Reading swaps in a nanobody against a 2Fe-2S protein

The target is a bacterial 2Fe-2S iron-sulfur cluster-binding protein, or possibly one domain of it.

Target sequence: MPNIKYVTPDGTALELEAIDNETVMATARRNGIAGIDGECGGEMTCCTCHVIVAPEWFAKVGGPGPEEAELLEMVPAPTPTSRLSCQLHIHEGVDGLIVRIPDSQI

Starting nanobody, numbered sequentially along the chain: QVQLQESGGGLVQAGGSLRLSCAASGITISNKYMAWYRQTPGKQRERIAIINNEDKTLYVDSVKGRFTISRDDAKNTMYLQMNSLIPEDTAVYYCNLLENKGGRPQEFWGRGTQVTVSS

A model of the two together, with the target as the first chain:
Amino acid sequence: MPNIKYVTPDGTALELEAIDNETVMATARRNGIAGIDGECGGEMTCCTCHVIVAPEWFAKVGGPGPEEAELLEMVPAPTPTSRLSCQLHIHEGVDGLIVRIPDSQI
Amino acid sequence: QVQLQESGGGLVQAGGSLRLSCAASGITISNKYMAWYRQTPGKQRERIAIINNEDKTLYVDSVKGRFTISRDDAKNTMYLQMNSLIPEDTAVYYCNLLENKGGRPQEFWGRGTQVTVSS
């Protein structure tokens, strides 16, 4: 299964193996990653699963849909490559995906 | 001890208005993410309005243009102005606050206030 690289705010990289039908948020939560809480359980009803997709990966994963884009305006310090990690579905094409965990989700 | 206390609920006829208040104690609400949720029996709690740390707001489509979230930092109170009420707005309304604890959100809830809209 694909490995996803999570860069913490201090620059430390954590590489985690995803399992079938997981999102980037779900993989992080299963492994206890600080800074991605996803209080709504991935239903896109909260904004506590914000990640910043590395620019070299953003073209491959694509941008947010309209509903996600509205929520992303609510997060601290959104960037052009920001996504809600509950909406980033993991498949073979994203093996090695790099996301940064923001300093704060709120 | 953090407490959130909703008030202002009640029975109102369709087309009417209510203003809900959420008074906070044990925590200041300035620059906090806060939200209003509502829940009808047999359904999951729905977040209907958010106000973020910079007072930017977001609403679900079903309440856009009818409901307004706001807060008064001096009174440490958040409000939900509810206009043009319809029977489908009948629910228990909950106040929610997220506190930043070391970069992680900590969630607080009120006990809820009932709003009943009669036709």
């Amino acid at each position: 299964m694909p490995n996803i690289k999570y860069v913490t705010p201090d620059g430390t990289a954590l590489e985690l193996e995803a399992i079938d039908n997981e999102t980037v948020m779900a993989t992080a939560r299963r492994n206890g990653i600080a800074g991605i809480d996803g209080e709504c359980g991935g239903e896109m009803t909260c904004c506590t699963c914000h990640v910043i997709v590395a620019p070299e990966w953003f073209a491959k994963v694509g941008g947010p849909g309209p509903e996600e884009a509205e929520l992303l305006e609510m997060v601290p310090a959104p960037t052009p490559t920001s996504r809600l990690s509950c909406q980033l579905h993991i498949h073979e094409g994203v093996d090695g995906l790099i996301v940064r965990i923001p300093d704060s989700q709120i | 001890q953090v407490q959130l206390q909703e008030s202002g609920g009640g029975l109102v006829q369709a087309g009417g208005s209510l203003r809900l208040s959420c008074a906070a104690s044990g925590i200041t609400i300035s620059n906090k993410y806060m939200a209003w949720y509502r829940q009808t029996p047999g359904k999951q709690r729905e977040r209907i309005a958010i106000i973020n740390n910079e007072d930017k707001t977001l609403y679900v489509d079903s309440v856009k243009g009818r409901f307004t979230i706001s807060r008064d930092d001096a009174k440490n109170t958040m409000y939900l102005q509810m206009n043009s009420l319809i029977p489908e707005d009948t629910a228990v309304y909950y106040c929610n606050l997220l506190e930043n604890k070391g970069g992680r959100p900590q969630e607080f809830w009120g006990r809820g206030t009932q709003v009943t809209v009669s036709s």

All structures and outcomes here are computed predictions, and none has been checked by experiment.

Problem: How is predicted binding affected by I50L in the binder's CDR2?

Solution: Positively. Ile50 rests against the target's Met74, and so does Leu50. The unchanged contact does not explain the gain, though leucine, which branches farther from the backbone, may fit the methionine more comfortably. This mutant replaces the starting design as the reference, the best design so far, on which the next swap is made and judged.

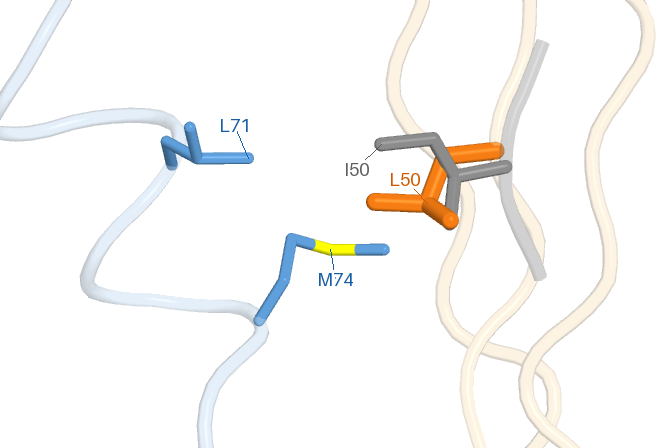
I50L near the target's Leu71 and Met74, with the old side chain in gray, the new one in orange and target residues in blue. In every panel, a dashed line is a polar contact in that particular model; the text follows the consensus of the predictions, so the two can differ.

Problem: Is the E107K mutant, altered in CDR3, a stronger binder?

Solution: No, it is predicted to bind about as well. The binder's Glu107 lies against the target's Glu39, putting negative charges close together. Lys107 keeps the contact and hydrogen-bonds to the backbone of Glu39. Reversing the charge looks helpful on paper, but brings no clear benefit here. The reference keeps Glu107.

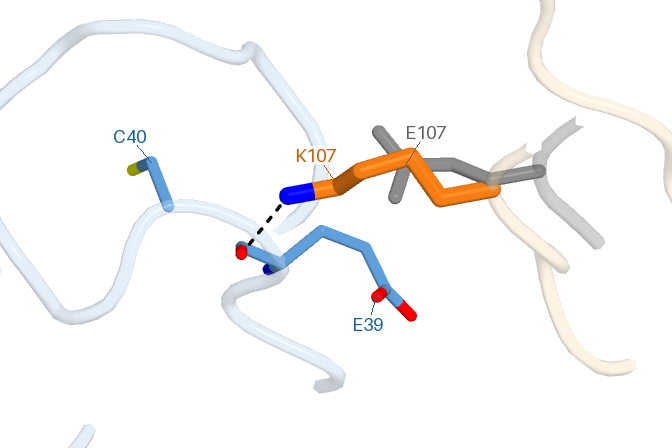
E107K beside the target's Glu39 and Cys40.

Problem: Should G102D, in CDR3, go into an affinity-maturation round?

Solution: It is optional, since predicted binding seems unaffected. Neither glycine nor aspartate at this binder position makes lasting contact with the target, which probably explains why the added charge matters so little. The swap is not kept.

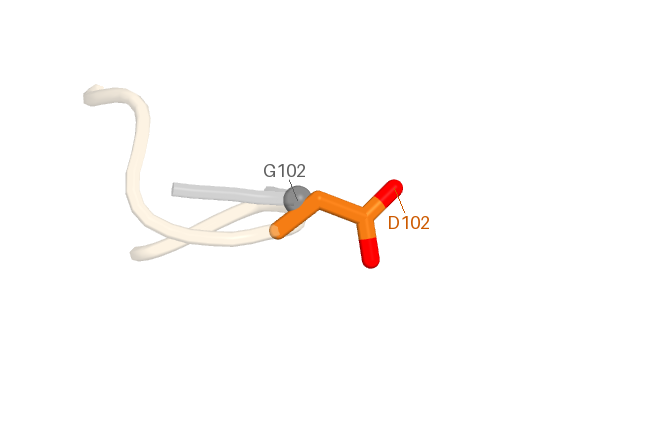
G102D, with no target residue near enough to be drawn.

Problem: What happens to affinity when L50P is introduced into the binder's CDR2?

Solution: Predicted affinity falls steeply. Leu50 lies against the target's Met74, whereas the proline mutant cannot be placed reliably on the target. Proline has less reach, lacks a backbone NH and restricts the chain, so it may disturb the strand that presents this part of CDR2. Leu50 stays.

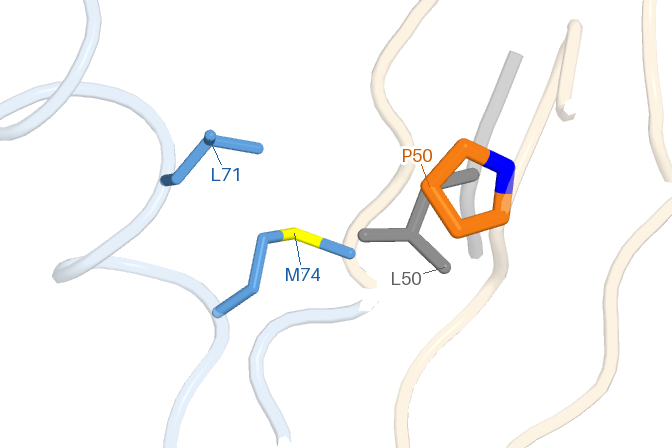
L50P with the target's Leu71 and Met74.

Problem: How is predicted binding affected by Y33Q in CDR1?

Solution: Very negatively. The binder's Tyr33 touches the target's Cys47, Met74 and Ile106 and hydrogen-bonds to the Met74 backbone. With glutamine there, the model finds no convincing arrangement of the complex. Glutamine can form hydrogen bonds too, but it lacks the broad ring that appears to suit this nonpolar patch. The reference keeps Tyr33.

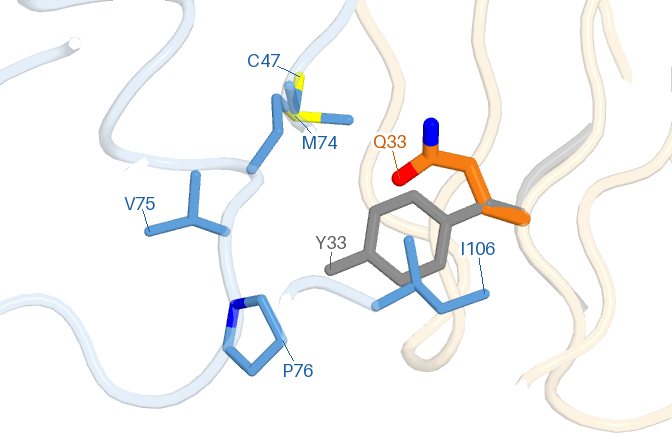
Y33Q among the target's Cys47, Met74, Val75, Pro76 and Ile106.

Problem: Is the mutant with L50F in CDR2 and R104I in CDR3 a stronger binder?

Solution: No, it is predicted to be far weaker. In the reference, Leu50 meets the target's Met74 and Arg104 forms a salt bridge with the target's Asp37. The mutant has no dependable docked structure. A rigid ring may crowd position 50, and isoleucine cannot make the salt bridge, but the pair does not show which swap is responsible. Both are dropped.

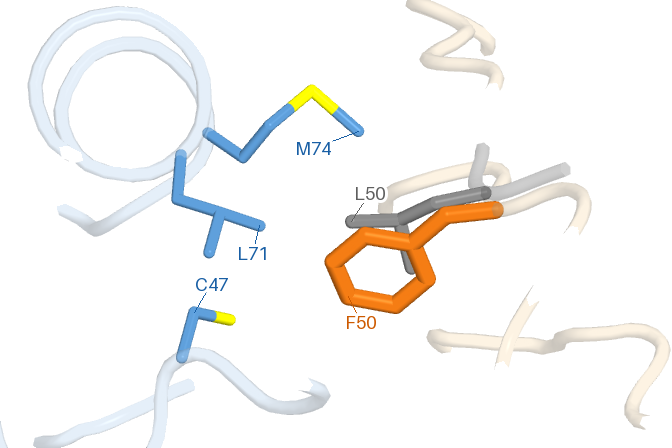
L50F near the target's Cys47, Leu71 and Met74.

Problem: Should L50M in CDR2 and E107S in CDR3 go into an affinity-maturation round together?

Solution: Yes, they seem to boost predicted binding. The binder's Met50 keeps the contact that leucine had with the target's Met74 and also reaches its Leu71, as a long, flexible, nonpolar chain well might. Ser107 only grazes the target's Glu39 and removes the like charge beside it. Either swap could contribute, and neither is tested alone. Both enter the reference.

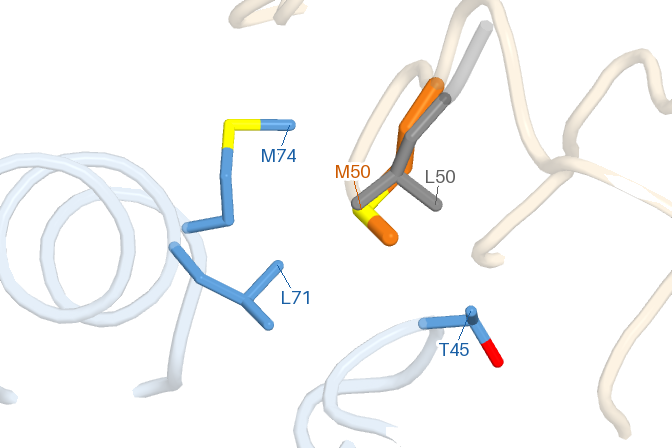
L50M with the target's Thr45, Leu71 and Met74.

Problem: What happens to affinity when L98Y is introduced into CDR3?

Solution: Predicted affinity falls sharply. The binder's Leu98 sits against the target's Glu39 and Ile106. Tyr98 retains these contacts, adds the target's Thr48 and hydrogen-bonds to its Asp37. However, the surrounding loop loses ground: the binder's Asn100 leaves Ile106, its Pro105 leaves Thr48, and its Arg104 no longer pairs with Asp37. The larger ring seems to gain contacts by displacing its neighbors. Leu98 stays.

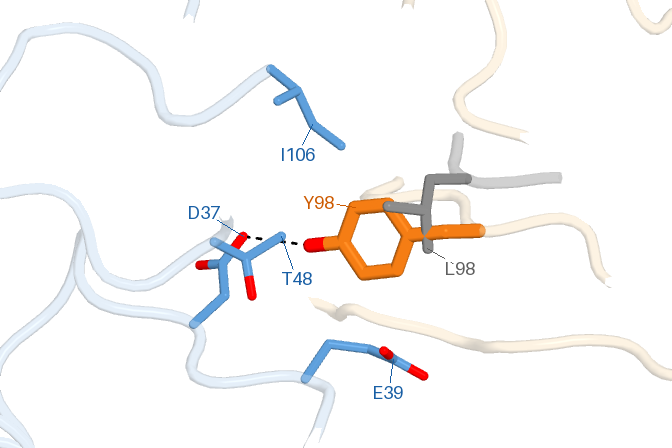
L98Y among the target's Asp37, Glu39, Thr48 and Ile106.

Problem: How is predicted binding affected by Y33V in CDR1 together with T57I in CDR2?

Solution: Negatively. The binder's Val33 still touches the target's Ile106, but loses tyrosine's contacts with Cys47 and Met74, including the hydrogen bond to the Met74 backbone. The binder's Met50 also slips off the target's Leu71. Position 57 only brushes Met74 with either side chain. The loss of tyrosine is the likelier cause, in keeping with Y33Q, although T57I cannot be excluded. Neither swap is kept.

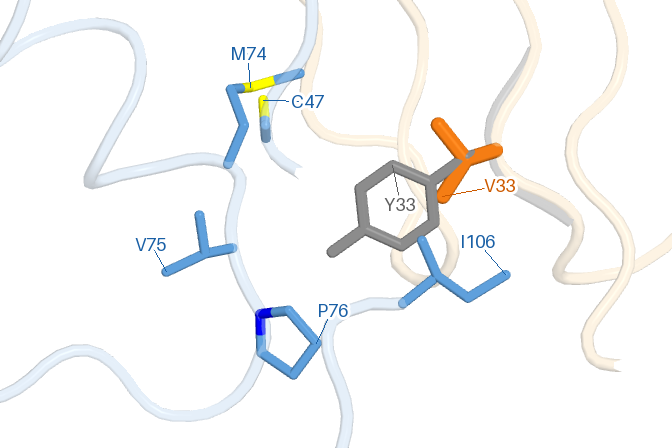
Y33V with the target's Cys47, Met74, Val75, Pro76 and Ile106.

Problem: Is the L98I mutant, altered in CDR3, a stronger binder?

Solution: No, it is predicted to be weaker. Ile98 keeps leucine's contact with the target's Ile106 but not the one with Glu39. The binder's Asn100 gains a hydrogen bond to the Ile106 backbone, while its Pro105 loses touch with that residue. Leucine and isoleucine are the same size, so this position appears sensitive to shape as well as bulk. The reference is unchanged.

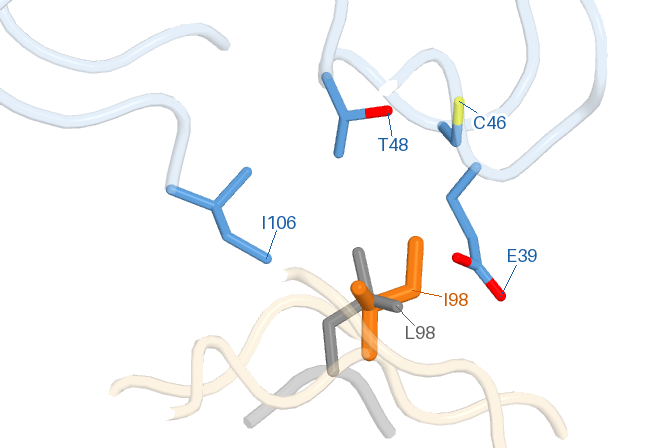
L98I near the target's Glu39, Cys46, Thr48 and Ile106.

Problem: Should E54V in CDR2 and P105V in CDR3 go into an affinity-maturation round together?

Solution: Yes, the pair seems to improve predicted binding. The binder's Pro105 touches the target's Asp37, Thr48 and Ile106. Val105 keeps these contacts, adds the target's Glu39 and forms a hydrogen bond from its own backbone to Asp37, plausibly using the NH that proline lacks. The gain comes even though the binder's Arg104 loses its salt bridge to Asp37.

Position 54 has no persistent target contact before or after. That points toward P105V, but removing a negative charge could also help against an acidic target, and the effects are not separated. Both swaps join the reference.

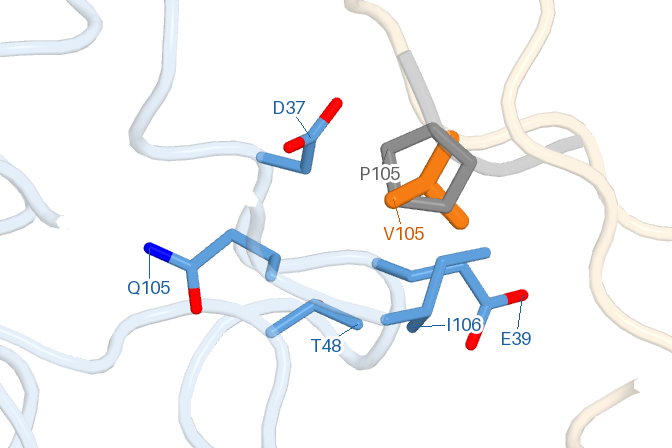
P105V among the target's Asp37, Glu39, Thr48, Gln105 and Ile106.

Problem: What happens to affinity when I51N in CDR2 and L98K in CDR3 are introduced?

Solution: Predicted affinity falls. The binder's Lys98 stays against the target's Glu39 and forms a salt bridge with it, but gives up leucine's contact with the target's Ile106. The binder's Arg47 gains a hydrogen bond to the backbone of the target's Met44. Position 51 has only a glancing contact with the target's Met74 either way.

The new polar bonds may not repay the lost nonpolar contact, or Asn51 may unsettle the nanobody's own fold. Both swaps are discarded.

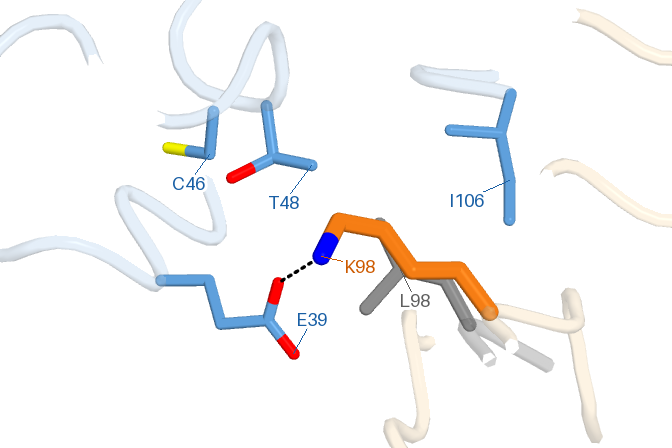
L98K with the target's Glu39, Cys46, Thr48 and Ile106.

Problem: How is predicted binding affected by I51E and N52L, both in CDR2?

Solution: Very negatively. In the reference, Asn52 touches the target's Met74 and hydrogen-bonds to its backbone, which a leucine side chain cannot do. The mutant docks differently, with Leu52 against the target's Asp37 and Glu39, and Glu51 lacks even the faint Met74 contact of Ile51. The missing hydrogen bond, the new charge or both could drive the shift. Neither swap is kept.

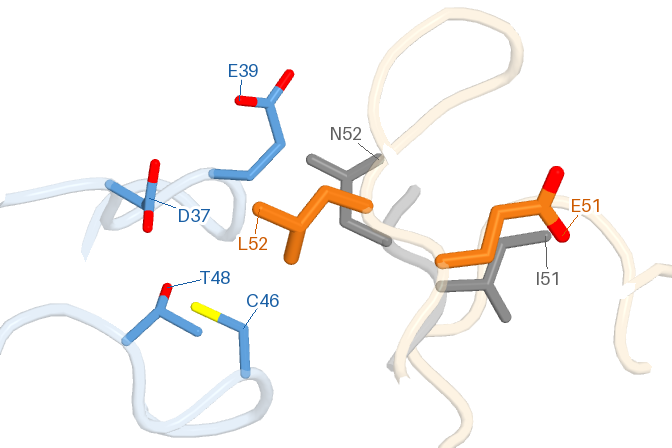
N52L and I51E, with the old binder laid onto the new pose, near the target's Asp37, Glu39, Cys46 and Thr48.

Problem: Is the S107A mutant, altered in CDR3, a stronger binder?

Solution: No, its predicted binding is about the same. In the current reference, Ser107 touches the target's Glu39 and hydrogen-bonds to it. Alanine keeps the contact without the bond, suggesting that the hydroxyl contributes little, perhaps because water serves Glu39 just as well. Ser107 remains.

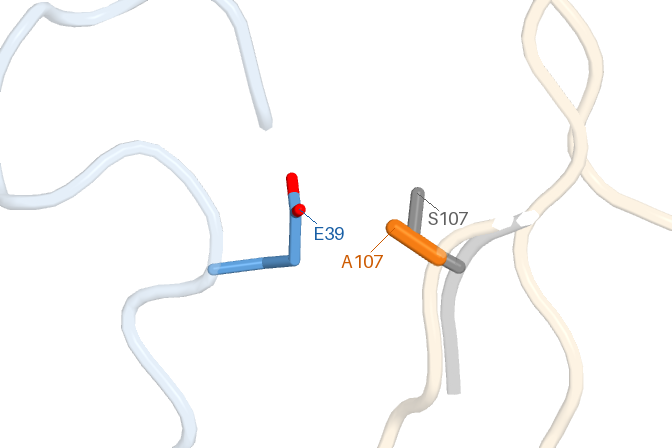
S107A beside the target's Glu39.

Problem: Should L58F, in CDR2, go into an affinity-maturation round?

Solution: No, it seems to undermine predicted binding. The binder's Leu58 lies against the target's Glu70, Leu71 and Met74, along a helix. Phe58 keeps these contacts and reaches the target's Glu67, while the binder's Met50 picks up the target's Cys47. The added contacts do not explain the decline, though a flat ring may fit this acidic helix less well. Leu58 stays.

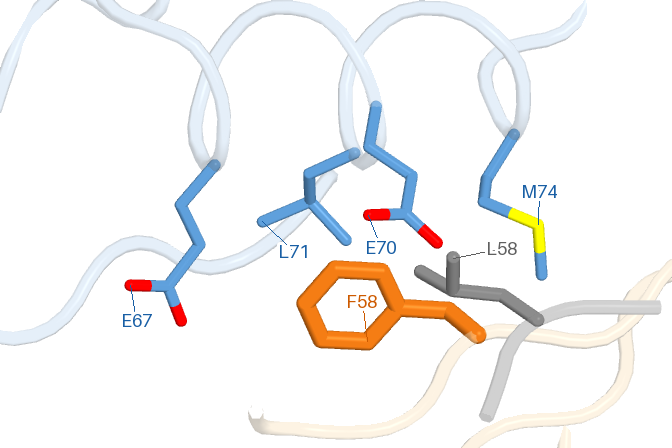
L58F against the target's Glu67, Glu70, Leu71 and Met74.

Problem: What happens to affinity when L98F and S107R are introduced into CDR3?

Solution: Predicted affinity falls a long way. The binder's Phe98 touches the target's Cys46 and Thr48 in place of leucine's partners, Glu39 and Ile106. Arg107 lies against Glu39 but loses serine's hydrogen bond and forms no salt bridge. Since tyrosine at 98 also fares badly and lysine at 107 is tolerated, the ring is the likelier cause, though this mutant does not isolate it. Both swaps are dropped.

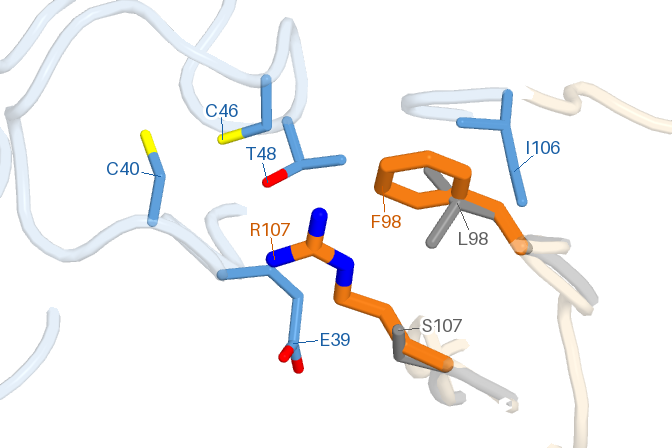
L98F and S107R with the target's Glu39, Cys40, Cys46, Thr48 and Ile106.

The best design overall is the reference reached with E54V and P105V. It differs from the start by I50M, E54V, P105V and E107S, is predicted to bind far better, and has a confidently modelled interface.

Final sequence: QVQLQESGGGLVQAGGSLRLSCAASGITISNKYMAWYRQTPGKQRERIAMINNVDKTLYVDSVKGRFTISRDDAKNTMYLQMNSLIPEDTAVYYCNLLENKGGRVQSFWGRGTQVTVSS

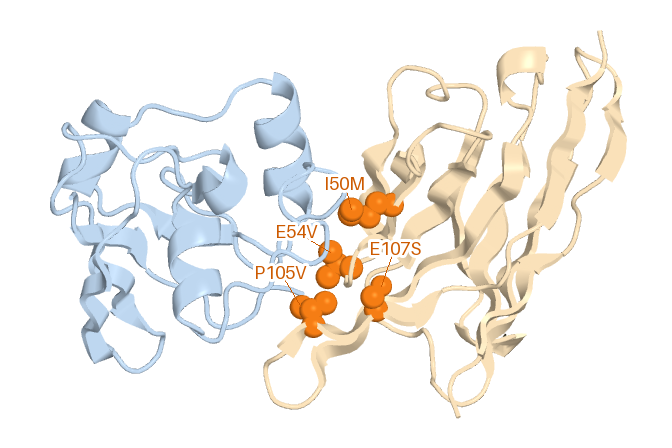
The whole final complex, with the target in pale blue, the binder in pale orange and the side chains that differ from the start as orange spheres.

Around the target's Met74, the predictions favor close nonpolar contact combined with hydrogen bonds to the backbone. The binder's Tyr33 and Asn52 supply both, with Tyr33 also covering the target's Cys47, Pro76 and Ile106. Methionine at binder position 50 and leucine at 58 cover the target's Leu71 and Met74. Nearby, the binder's Lys56 and Lys64 form salt bridges with the target's Glu73 and Glu70, respectively, and its framework residues Tyr37 and Arg47 hydrogen-bond to the backbone of the target's Thr45. Those supporting positions are never varied, so their importance is unknown.

Around the target's Asp37, Glu39 and Ile106, the predictions favor leucine at binder position 98 and, as part of a paired swap, valine with its free backbone NH at 105. The binder's Asn100 also rests against Ile106. A small neutral residue suits binder position 107, and position 102 tolerates aspartate.

The predictions argue against replacing the binder's Tyr33 or Leu98, putting proline at 50, or putting phenylalanine at 58. Phenylalanine at 50, polar residues at 51 and leucine at 52 are also suspect, though each appears only alongside another swap. Overall, the models favor side chains that fit while preserving their neighbors' contacts over those that simply add bulk or charge.